# Side-chain replacements in a nanobody against a Methylibium protein

A lone lysine stands out in a binding site made largely of alanines, glycines, valines and leucines, with two glutamates among its polar residues. The site belongs to the target, a muconolactone isomerase domain-containing protein from Methylibium sp. Pch-M.

Target sequence: MVPGSGGACRRARWQGNPRARAGGDAPKVAASSFRRRPMQVLLHAHLRKPDRMSNQEFFGAWKQESAAVAAGVAAGVIHKVWKVPGRYEVVAIVEVESVEQIDALTHSLPLFKLGYDFMCDFQWTLLGSYEEWSQRLEGLAAG

The starting binder is a 113-residue nanobody (VHH): QVQLVESGGGLVQPGRSLRLSCAASGYTESPILMAWYRQAPGKQRELVASIFGESQTKYADSVKGRFTISRDNGKNTVYLQMNSLKPEDTAVYYCNVEFTQYWGQGTQVTVSS

A model of the two together, with the target as the first chain:
């Protein structure tokens, strides 16, 4: 096929993927081999201290949250955590099995269980592996 | 009120096995994080094993390969299978749930000849 027919040759090459077309006869995956891939997510947490809240209450709540953060680090759920100097802000890398676990984890934390969620602004950003992206770039650049 | 009841401890010889269990009550949903801690006399309480969600586990280096944490999906119960026990594993074992500051009475594990 010439350049105008080169698309038909490319289409023929792409249509030769027997795995994609053999879905009805695909081997059954055993239940024990099925699992969700872990995901890394970035948390940027902002705490806005209410004007009428005492420092004792504000930092007391944060102290309880900090104990939970330490436990999360020890359990491997929180990979790394930083306090942003000069701000009531924390940045963390968290590993979860699904997006539903983000809410479950958030609701399990002392600030939320104690009813201080009104002063919390949590932003979650899904992160992908740059190494995997770099590998995909090899194919994308080759065209 | 959250209550944690540990069981399954005892006196055993080195090299033997024990299985600990912990029943957590006062929860309406399955806890996202469950863990086992231990405390030997004169030492700080330390994390032994944790399970996040259904299968994401972590172990202290001193027990890795010998201990296995698991949970019962139909109950708020966490288990610790302890194989190849050593005298250094002697401690009171406590479970913990979802970063709570609540601690049960613990269960004593004594490994001695």
């Amino acid at each position: 096929m010439v350049p105008g027919s080169g698309g038909a040759c490319r289409r023929a090459r792409w249509q030769g993927n027997p795995r994609a077309r053999a879905g009805g006869d695909a081997p059954k995956v055993a239940a024990s081999s099925f699992r969700r891939r872990p995901m890394q997510v970035l948390l940027h947490a902002h705490l806005r201290k209410p004007d009428r809240m005492s420092n004792q209450e504000f930092f007391g709540a944060w102290k309880q949250e900090s104990a939970a953060v330490a436990a999360g680090v020890a359990a491997g759920v929180i990979h790394k955590v930083w306090k942003v100097p000069g701000r009531y802000e924390v940045v963390a890398i968290v590993e979860v099995e699904s997006v539903e676990q983000i809410d479950a984890l958030t609701h399990s934390l002392p600030l939320f269980k104690l009813g201080y969620d009104f002063m919390c602004d949590f932003q979650w950003t899904l992160l992908g592996s740059y190494e995997e992206w770099s590998q995909r770039l090899e194919g994308l650049a080759a065209g | 009120q959250v209550q944690l009841v540990e069981s399954g401890g005892g006196l055993v010889q080195p090299g033997r096995s024990l299985r600990l269990s912990c029943a957590a009550s006062g929860y309406t949903e399955s806890p996202i994080l469950m863990a086992w801690y231990r405390q030997a006399p004169g030492k700080q309480r330390e994390l032994v094993a944790s399970i996040f969600g259904e299968s994401q586990t972590k172990y202290a280096d001193s027990v890795k390969g010998r201990f296995t944490i698991s949970r019962d999906n139909g109950k708020n119960t966490v288990y610790l299978q302890m194989n190849s026990l050593k005298p250094e594993d002697t401690a009171v074992y406590y479970c913990n749930v979802e970063f709570t500051q609540y601690w049960g009475q613990g269960t004593q594990v004594t490994v001695s000849s």

All structures and binding outcomes here are computed predictions, not measurements. Numbering is sequential along each chain and follows no antibody scheme. Each mutant is made from the baseline, the best design so far, and compared with it. Replacements are always in the binder.

1. In the binder's CDR2 loop, S50 rests on target A75 and hydrogen-bonds to its backbone, while E54 only grazes target E97. Which way does S50T+E54D shift affinity? Downward, the prediction says, and the baseline stays. No reliable pose emerges, so there are no contacts to show which replacement is responsible.

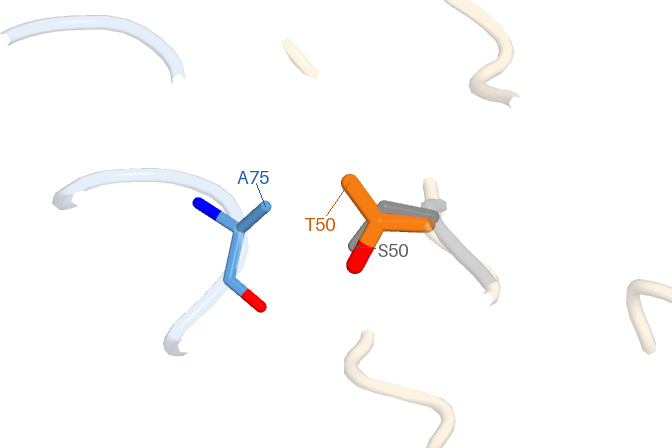
S50T is overlaid on the baseline pose near target A75, with the old side chain gray, the new one orange and target residues blue. Each close-up shows one of several predicted models, with close polar atoms joined by dashes; the text goes by what most predictions agree on, which may be fewer bonds.

2. G53, also in CDR2, lies just within reach of target E97 and Q101. In which direction does G53R push binding? Steeply downward, as modelled, and the mutant cannot be placed with confidence. Despite the acidic neighbour, there may be no room for arginine, or the loop may need glycine's flexibility.

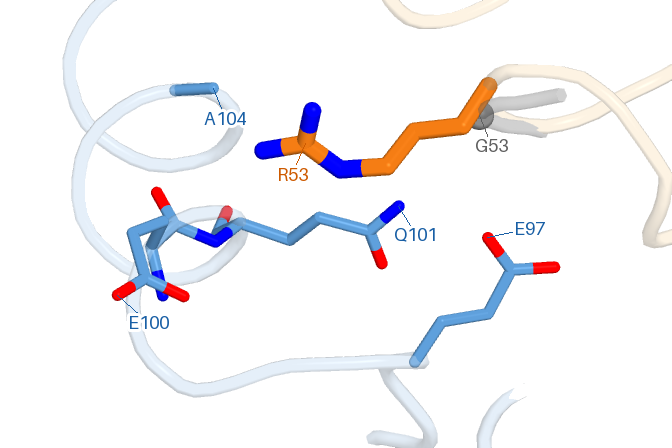
G53R is overlaid on the baseline pose near target E97, E100, Q101 and A104.

3. Q56 in CDR2 makes a backbone hydrogen bond to target E97. With Q56L, would the complex be more or less stable? About equally stable, by prediction, so the baseline keeps glutamine. The binder adopts a different pose, with L56 against target V77, Q101, A104 and L105. Leucine seems to find a mostly nonpolar patch, for no net gain.

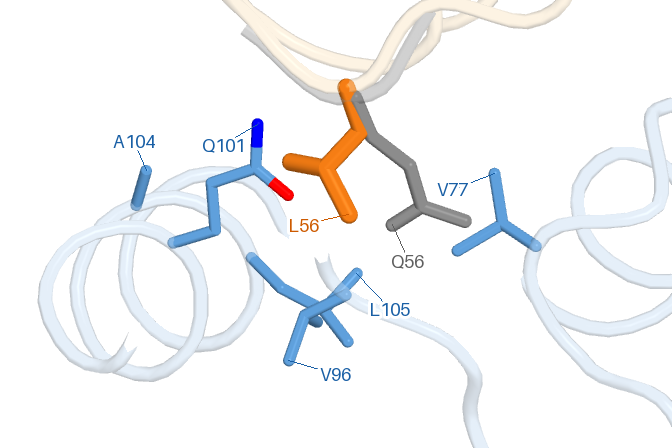
Q56L is shown in the mutant's pose, the old binder overlaid, with target V77, Q101, A104 and L105.

4. L33 in CDR1 lies against target A75, and Y102 in CDR3 has no lasting contact with the target. Is binding up, down or flat after L33F+Y102E? Predicted binding is up, and both replacements enter the baseline. F33 still meets A75, and E102 stays clear of the target. Binder L47 now reaches A75 and binder E54 gains a backbone hydrogen bond to target E97, while binder S50 lets go of A75 and binder F99 leaves target S108. The interface appears to resettle, but neither replacement can be credited alone.

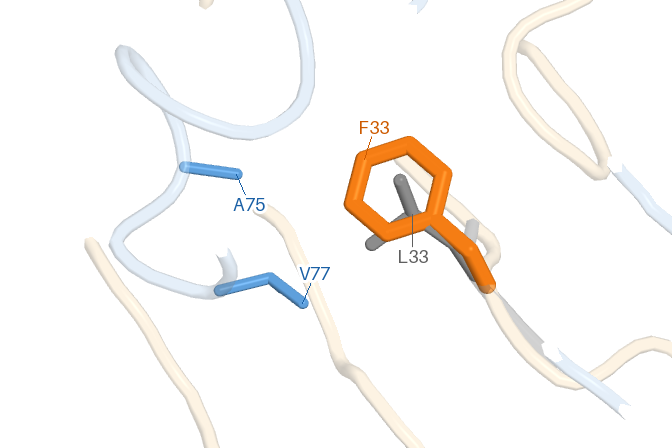
L33F is shown with target A75 and V77.

5. Binder Q56 still offers only its backbone hydrogen bond to target E97. What's the verdict on Q56R? Favourable: computed binding improves, and this becomes the baseline. R56 forms a salt bridge with target E95, hydrogen-bonds to the backbone of target G76 and E95, and lies along E95 and E97. Binder E54 and S55 give up their hydrogen bonds to E97. Arginine's reach, charge and multiple donors probably more than repay that loss on this acidic stretch.

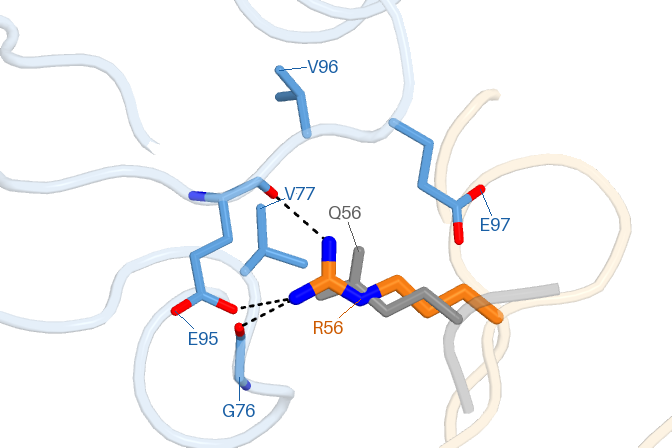
Q56R is shown with target G76, E95 and E97.

6. F52 in CDR2 covers target V77, Q101 and L105, while E98 in CDR3 touches target S108 and forms a salt bridge with the lone lysine, K113. Which way does F52L+E98N move affinity? Downward; affinity is expected to drop, and the mutant is set aside. L52 keeps only V77, and N98 keeps S108 without the salt bridge. Binder I32 picks up target L105 and binder F33 picks up V77, apparently too little to compensate. The smaller side chain, the lost charge or both could be responsible.

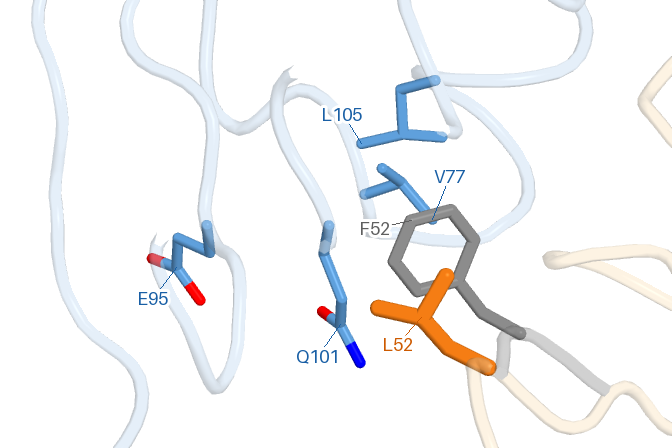
F52L is shown with target V77, Q101 and L105.

7. Binder R56 engages target G76, E95 and E97. Where does R56Y push binding? Far downward in the prediction, with no trustworthy pose, so arginine stays. A stiff, neutral tyrosine cannot form the salt bridge and probably cannot reproduce the hydrogen bonds to the target backbone.

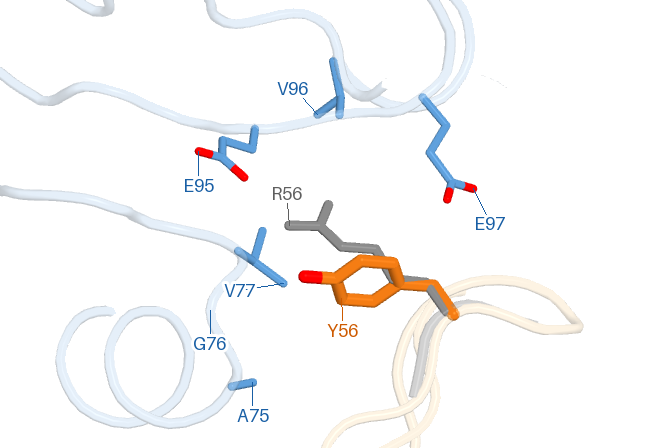
R56Y is overlaid on the baseline pose near target G76, E95 and E97.

8. Binder F52 sits on target V77, Q101 and L105, and binder R56 bonds to target G76 and E95. If F52L+R56L went in, would the complex be more or less stable? Less stable, as computed, and the baseline holds. L52 touches target V77 and V96, and L56 touches target P38, E95, V96 and E97. Binder I32, F33 and S50 gain contacts, but binder K58 loses its hydrogen bond to target A74. Nonpolar packing seems a poor substitute for arginine's polar bonds, though F52L may share the cost.

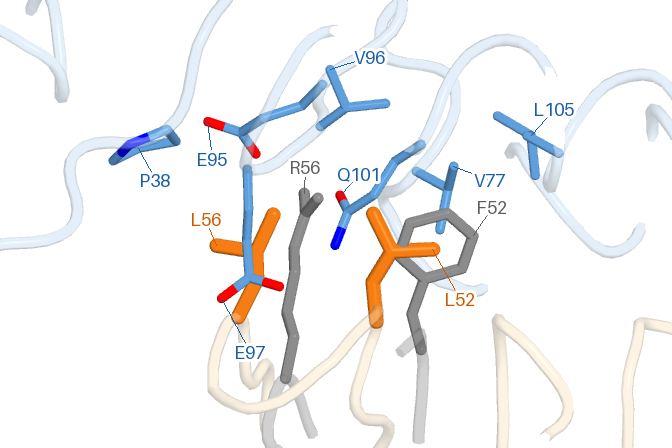
F52L+R56L is shown with target P38, V77, E95, V96 and E97.

9. F99 in CDR3 nestles among the target's helical residues A68, A71, G72 and L105. Up, down or flat: binding after F99V? Predicted binding is far down, and phenylalanine stays. V99 touches target A67, A68 and A71 but misses G72 and L105, while binder I32 and K58 add packing on target L105 and A74, respectively. Alanines and glycine likely leave a hollow that a broad ring fills and valine cannot.

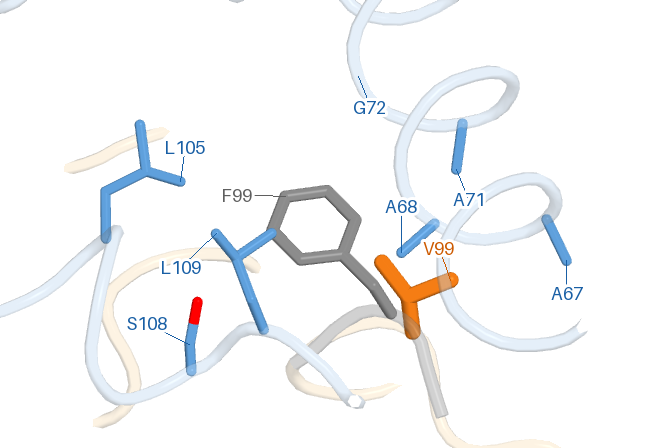
F99V is shown with target A67, A68, A71, G72 and L105.

10. Y27 in CDR1 brushes target K113, and binder R56 pairs with target E95. What's the verdict on Y27R+R56H? Strongly unfavourable, with much weaker modelled binding and no dependable pose; neither replacement is kept. Histidine is short and mostly neutral, so it probably serves E95 poorly, and R27 might repel K113. The two effects cannot be separated.

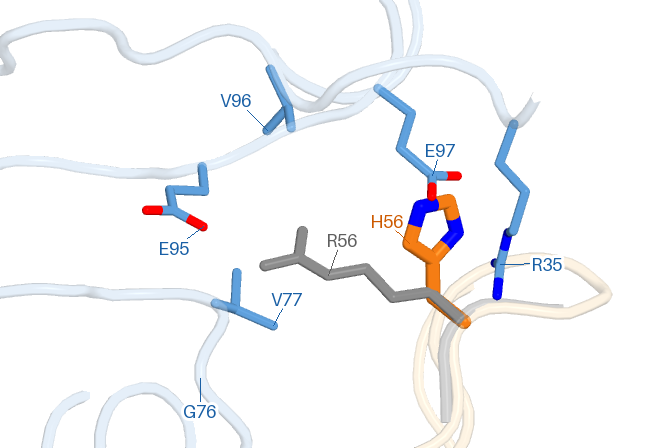
R56H is overlaid on the baseline pose near target G76, E95 and E97.

11. Binder F33 touches target A75, and binder F52 spans target V77, Q101 and L105. In which direction does F33L+F52V shift affinity? Downward, by a large predicted margin, leaving the baseline unchanged. L33 retains A75, but V52 reaches only V77. Binder E98 loses its salt bridge to target K113, although binder I32, S50 and F99 gain packing. This again suggests that position 52 needs bulk, without isolating it.

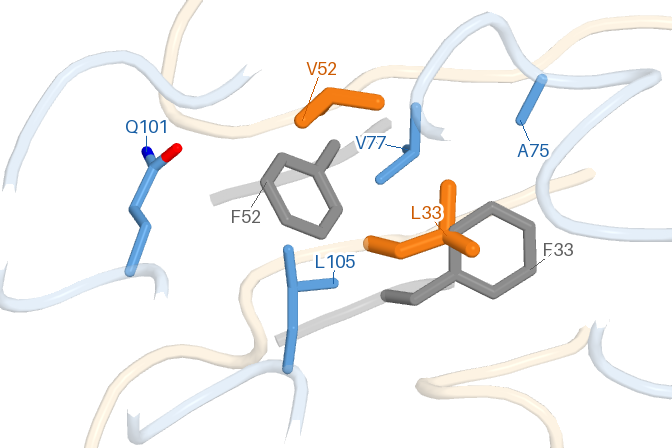
F33L+F52V is shown with target A75, V77, Q101 and L105.

12. With binder F33 on target A75 and binder R56 bonded to target G76 and E95, where does restoring two starting residues, F33L+R56Q, push binding? Sharply downward, by prediction, so neither is adopted. L33 still meets A75, Q56 holds only target E97, and binder S50 and S55 recover their original hydrogen bonds. Losing the arginine likely explains much of the fall, since Q56R helps on its own in mutant 5.

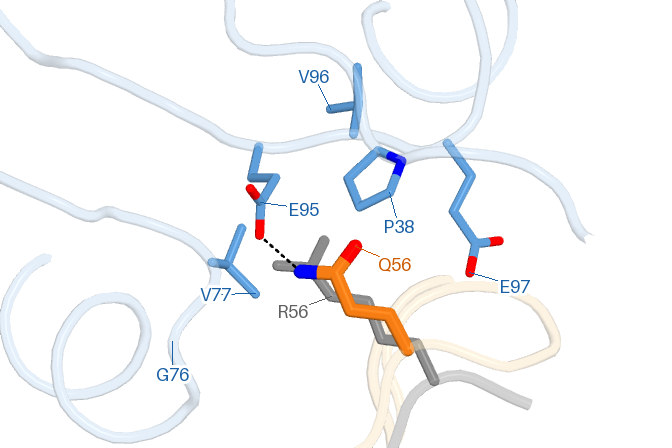
R56Q is shown with target G76, E95 and E97.

13. The only steady partner of binder F33 is target A75. Would F33Q make the complex more or less stable? More stable, as modelled, and Q33 joins the baseline. Glutamine makes no persistent contact with the target, and binder F99 loses touch with target L105. The contacts do not explain this gain, but a ring at position 33 appears unnecessary.

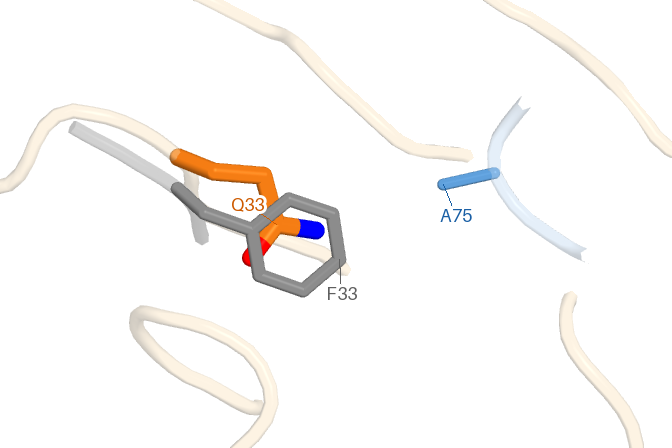
F33Q is shown with target A75.

14. Binder R56 combines its salt bridge to target E95 with packing and hydrogen bonds to the backbone of target G76 and E95. Is binding up, down or flat after R56K? Down, in the computation, and arginine remains. K56 keeps the salt bridge and nothing else. Charge alone thus seems insufficient: arginine's flat guanidinium group can serve several acceptors at once.

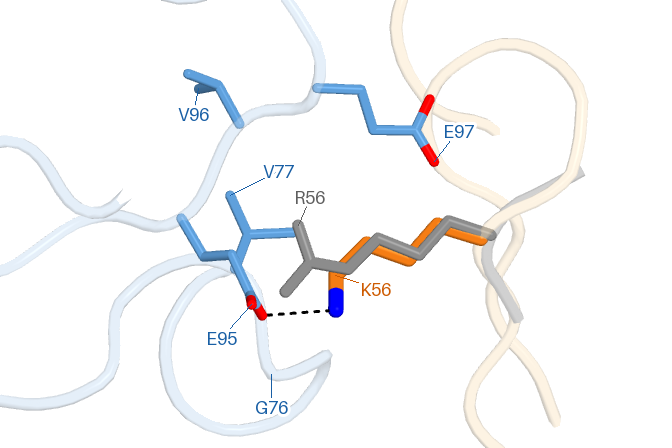
R56K is shown with target G76, E95 and E97.

15. In this baseline, binder S50 lies against target A75, and binder R56 holds target G76, E95 and E97. What's the verdict on S50D+R56A? Very unfavourable: predicted binding is far weaker, no convincing pose appears, and the mutant is dropped. Alanine cannot make arginine's side-chain bonds, and aspartate may bury a charge against a nonpolar surface. Either could account for the loss.

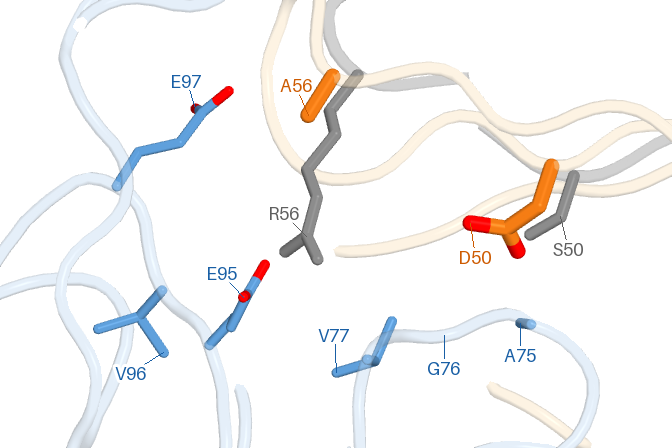
S50D+R56A is shown with target A75, G76, E95 and E97.

16. Binder F52 now contacts target V77, V96 and Q101, while K58 in CDR2 hydrogen-bonds to the backbone of target A74 and leans on A75. Which way does F52Q+K58W shift affinity? Downward, with a large expected drop and an uncertain pose, so the baseline stands. Plausibly glutamine is too polar for the valines, or tryptophan too bulky to take over lysine's hydrogen bond near the helix end.

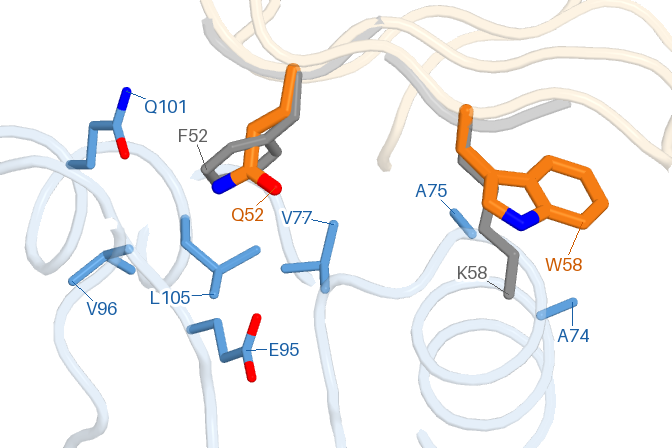
F52Q+K58W is overlaid on the baseline pose near target A74, A75, V77, V96 and Q101.

17. Binder K58 meets target A74 and A75, and binder F99 covers target A68, A71 and G72. In which direction does K58R+F99I push binding? A long way downward, as predicted, with no settled pose; both are discarded. The result fits the need for a ring suggested by F99V, although K58R may contribute.

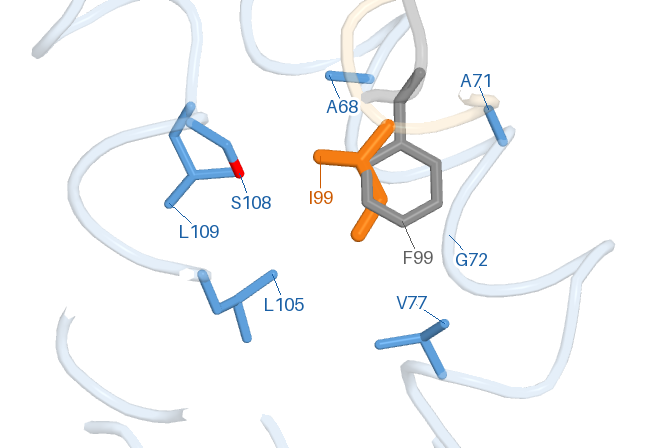
F99I is shown with target A68, A71, G72 and L105.

18. Binder E98 touches target S108 and pairs with target K113. If E98D went in, would the complex be more or less stable? About equally stable in the prediction, and glutamate is retained. The shorter D98 keeps S108 but loses the salt bridge, while binder F99 regains target L105. The bridge may matter little, or the added packing may offset its loss.

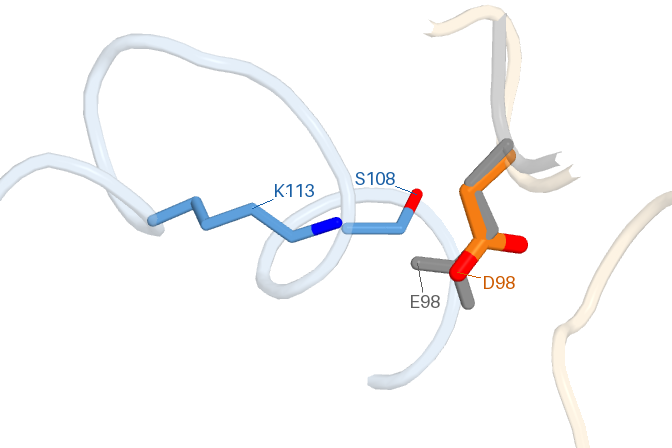
E98D is shown with target S108 and K113.

The best design overall is mutant 13, which carries L33Q+Q56R+Y102E relative to the start. It is predicted to bind far better than the starting nanobody, with moderate confidence in the modelled interface.

Final sequence: QVQLVESGGGLVQPGRSLRLSCAASGYTESPIQMAWYRQAPGKQRELVASIFGESRTKYADSVKGRFTISRDNGKNTVYLQMNSLKPEDTAVYYCNVEFTQEWGQGTQVTVSS

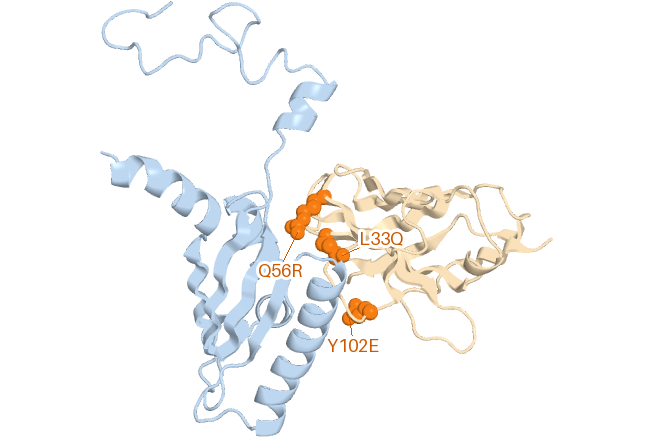
The whole final complex is shown with the target pale blue, the binder pale orange and the side chains of L33Q+Q56R+Y102E as orange spheres.

What does this target want from a binder? The predictions most clearly favour arginine at binder position 56, pairing with target E95 and bonding to the nearby backbone, and phenylalanine at 99, covering target A68, A71 and G72. They also favour phenylalanine at 52 against target V77, V96 and Q101, and serine at 50 and lysine at 58 near target A75, though that evidence comes only from double mutants. Binder I32, L47 and Q101 add packing but are untested. Position 33 does best with glutamine among the residues tried, position 98 accepts either acid, and the effect of Y102E alone is unresolved. The predictions argue against trading binder R56 even for lysine, shrinking the rings at 52 or 99, and putting arginine in place of binder G53.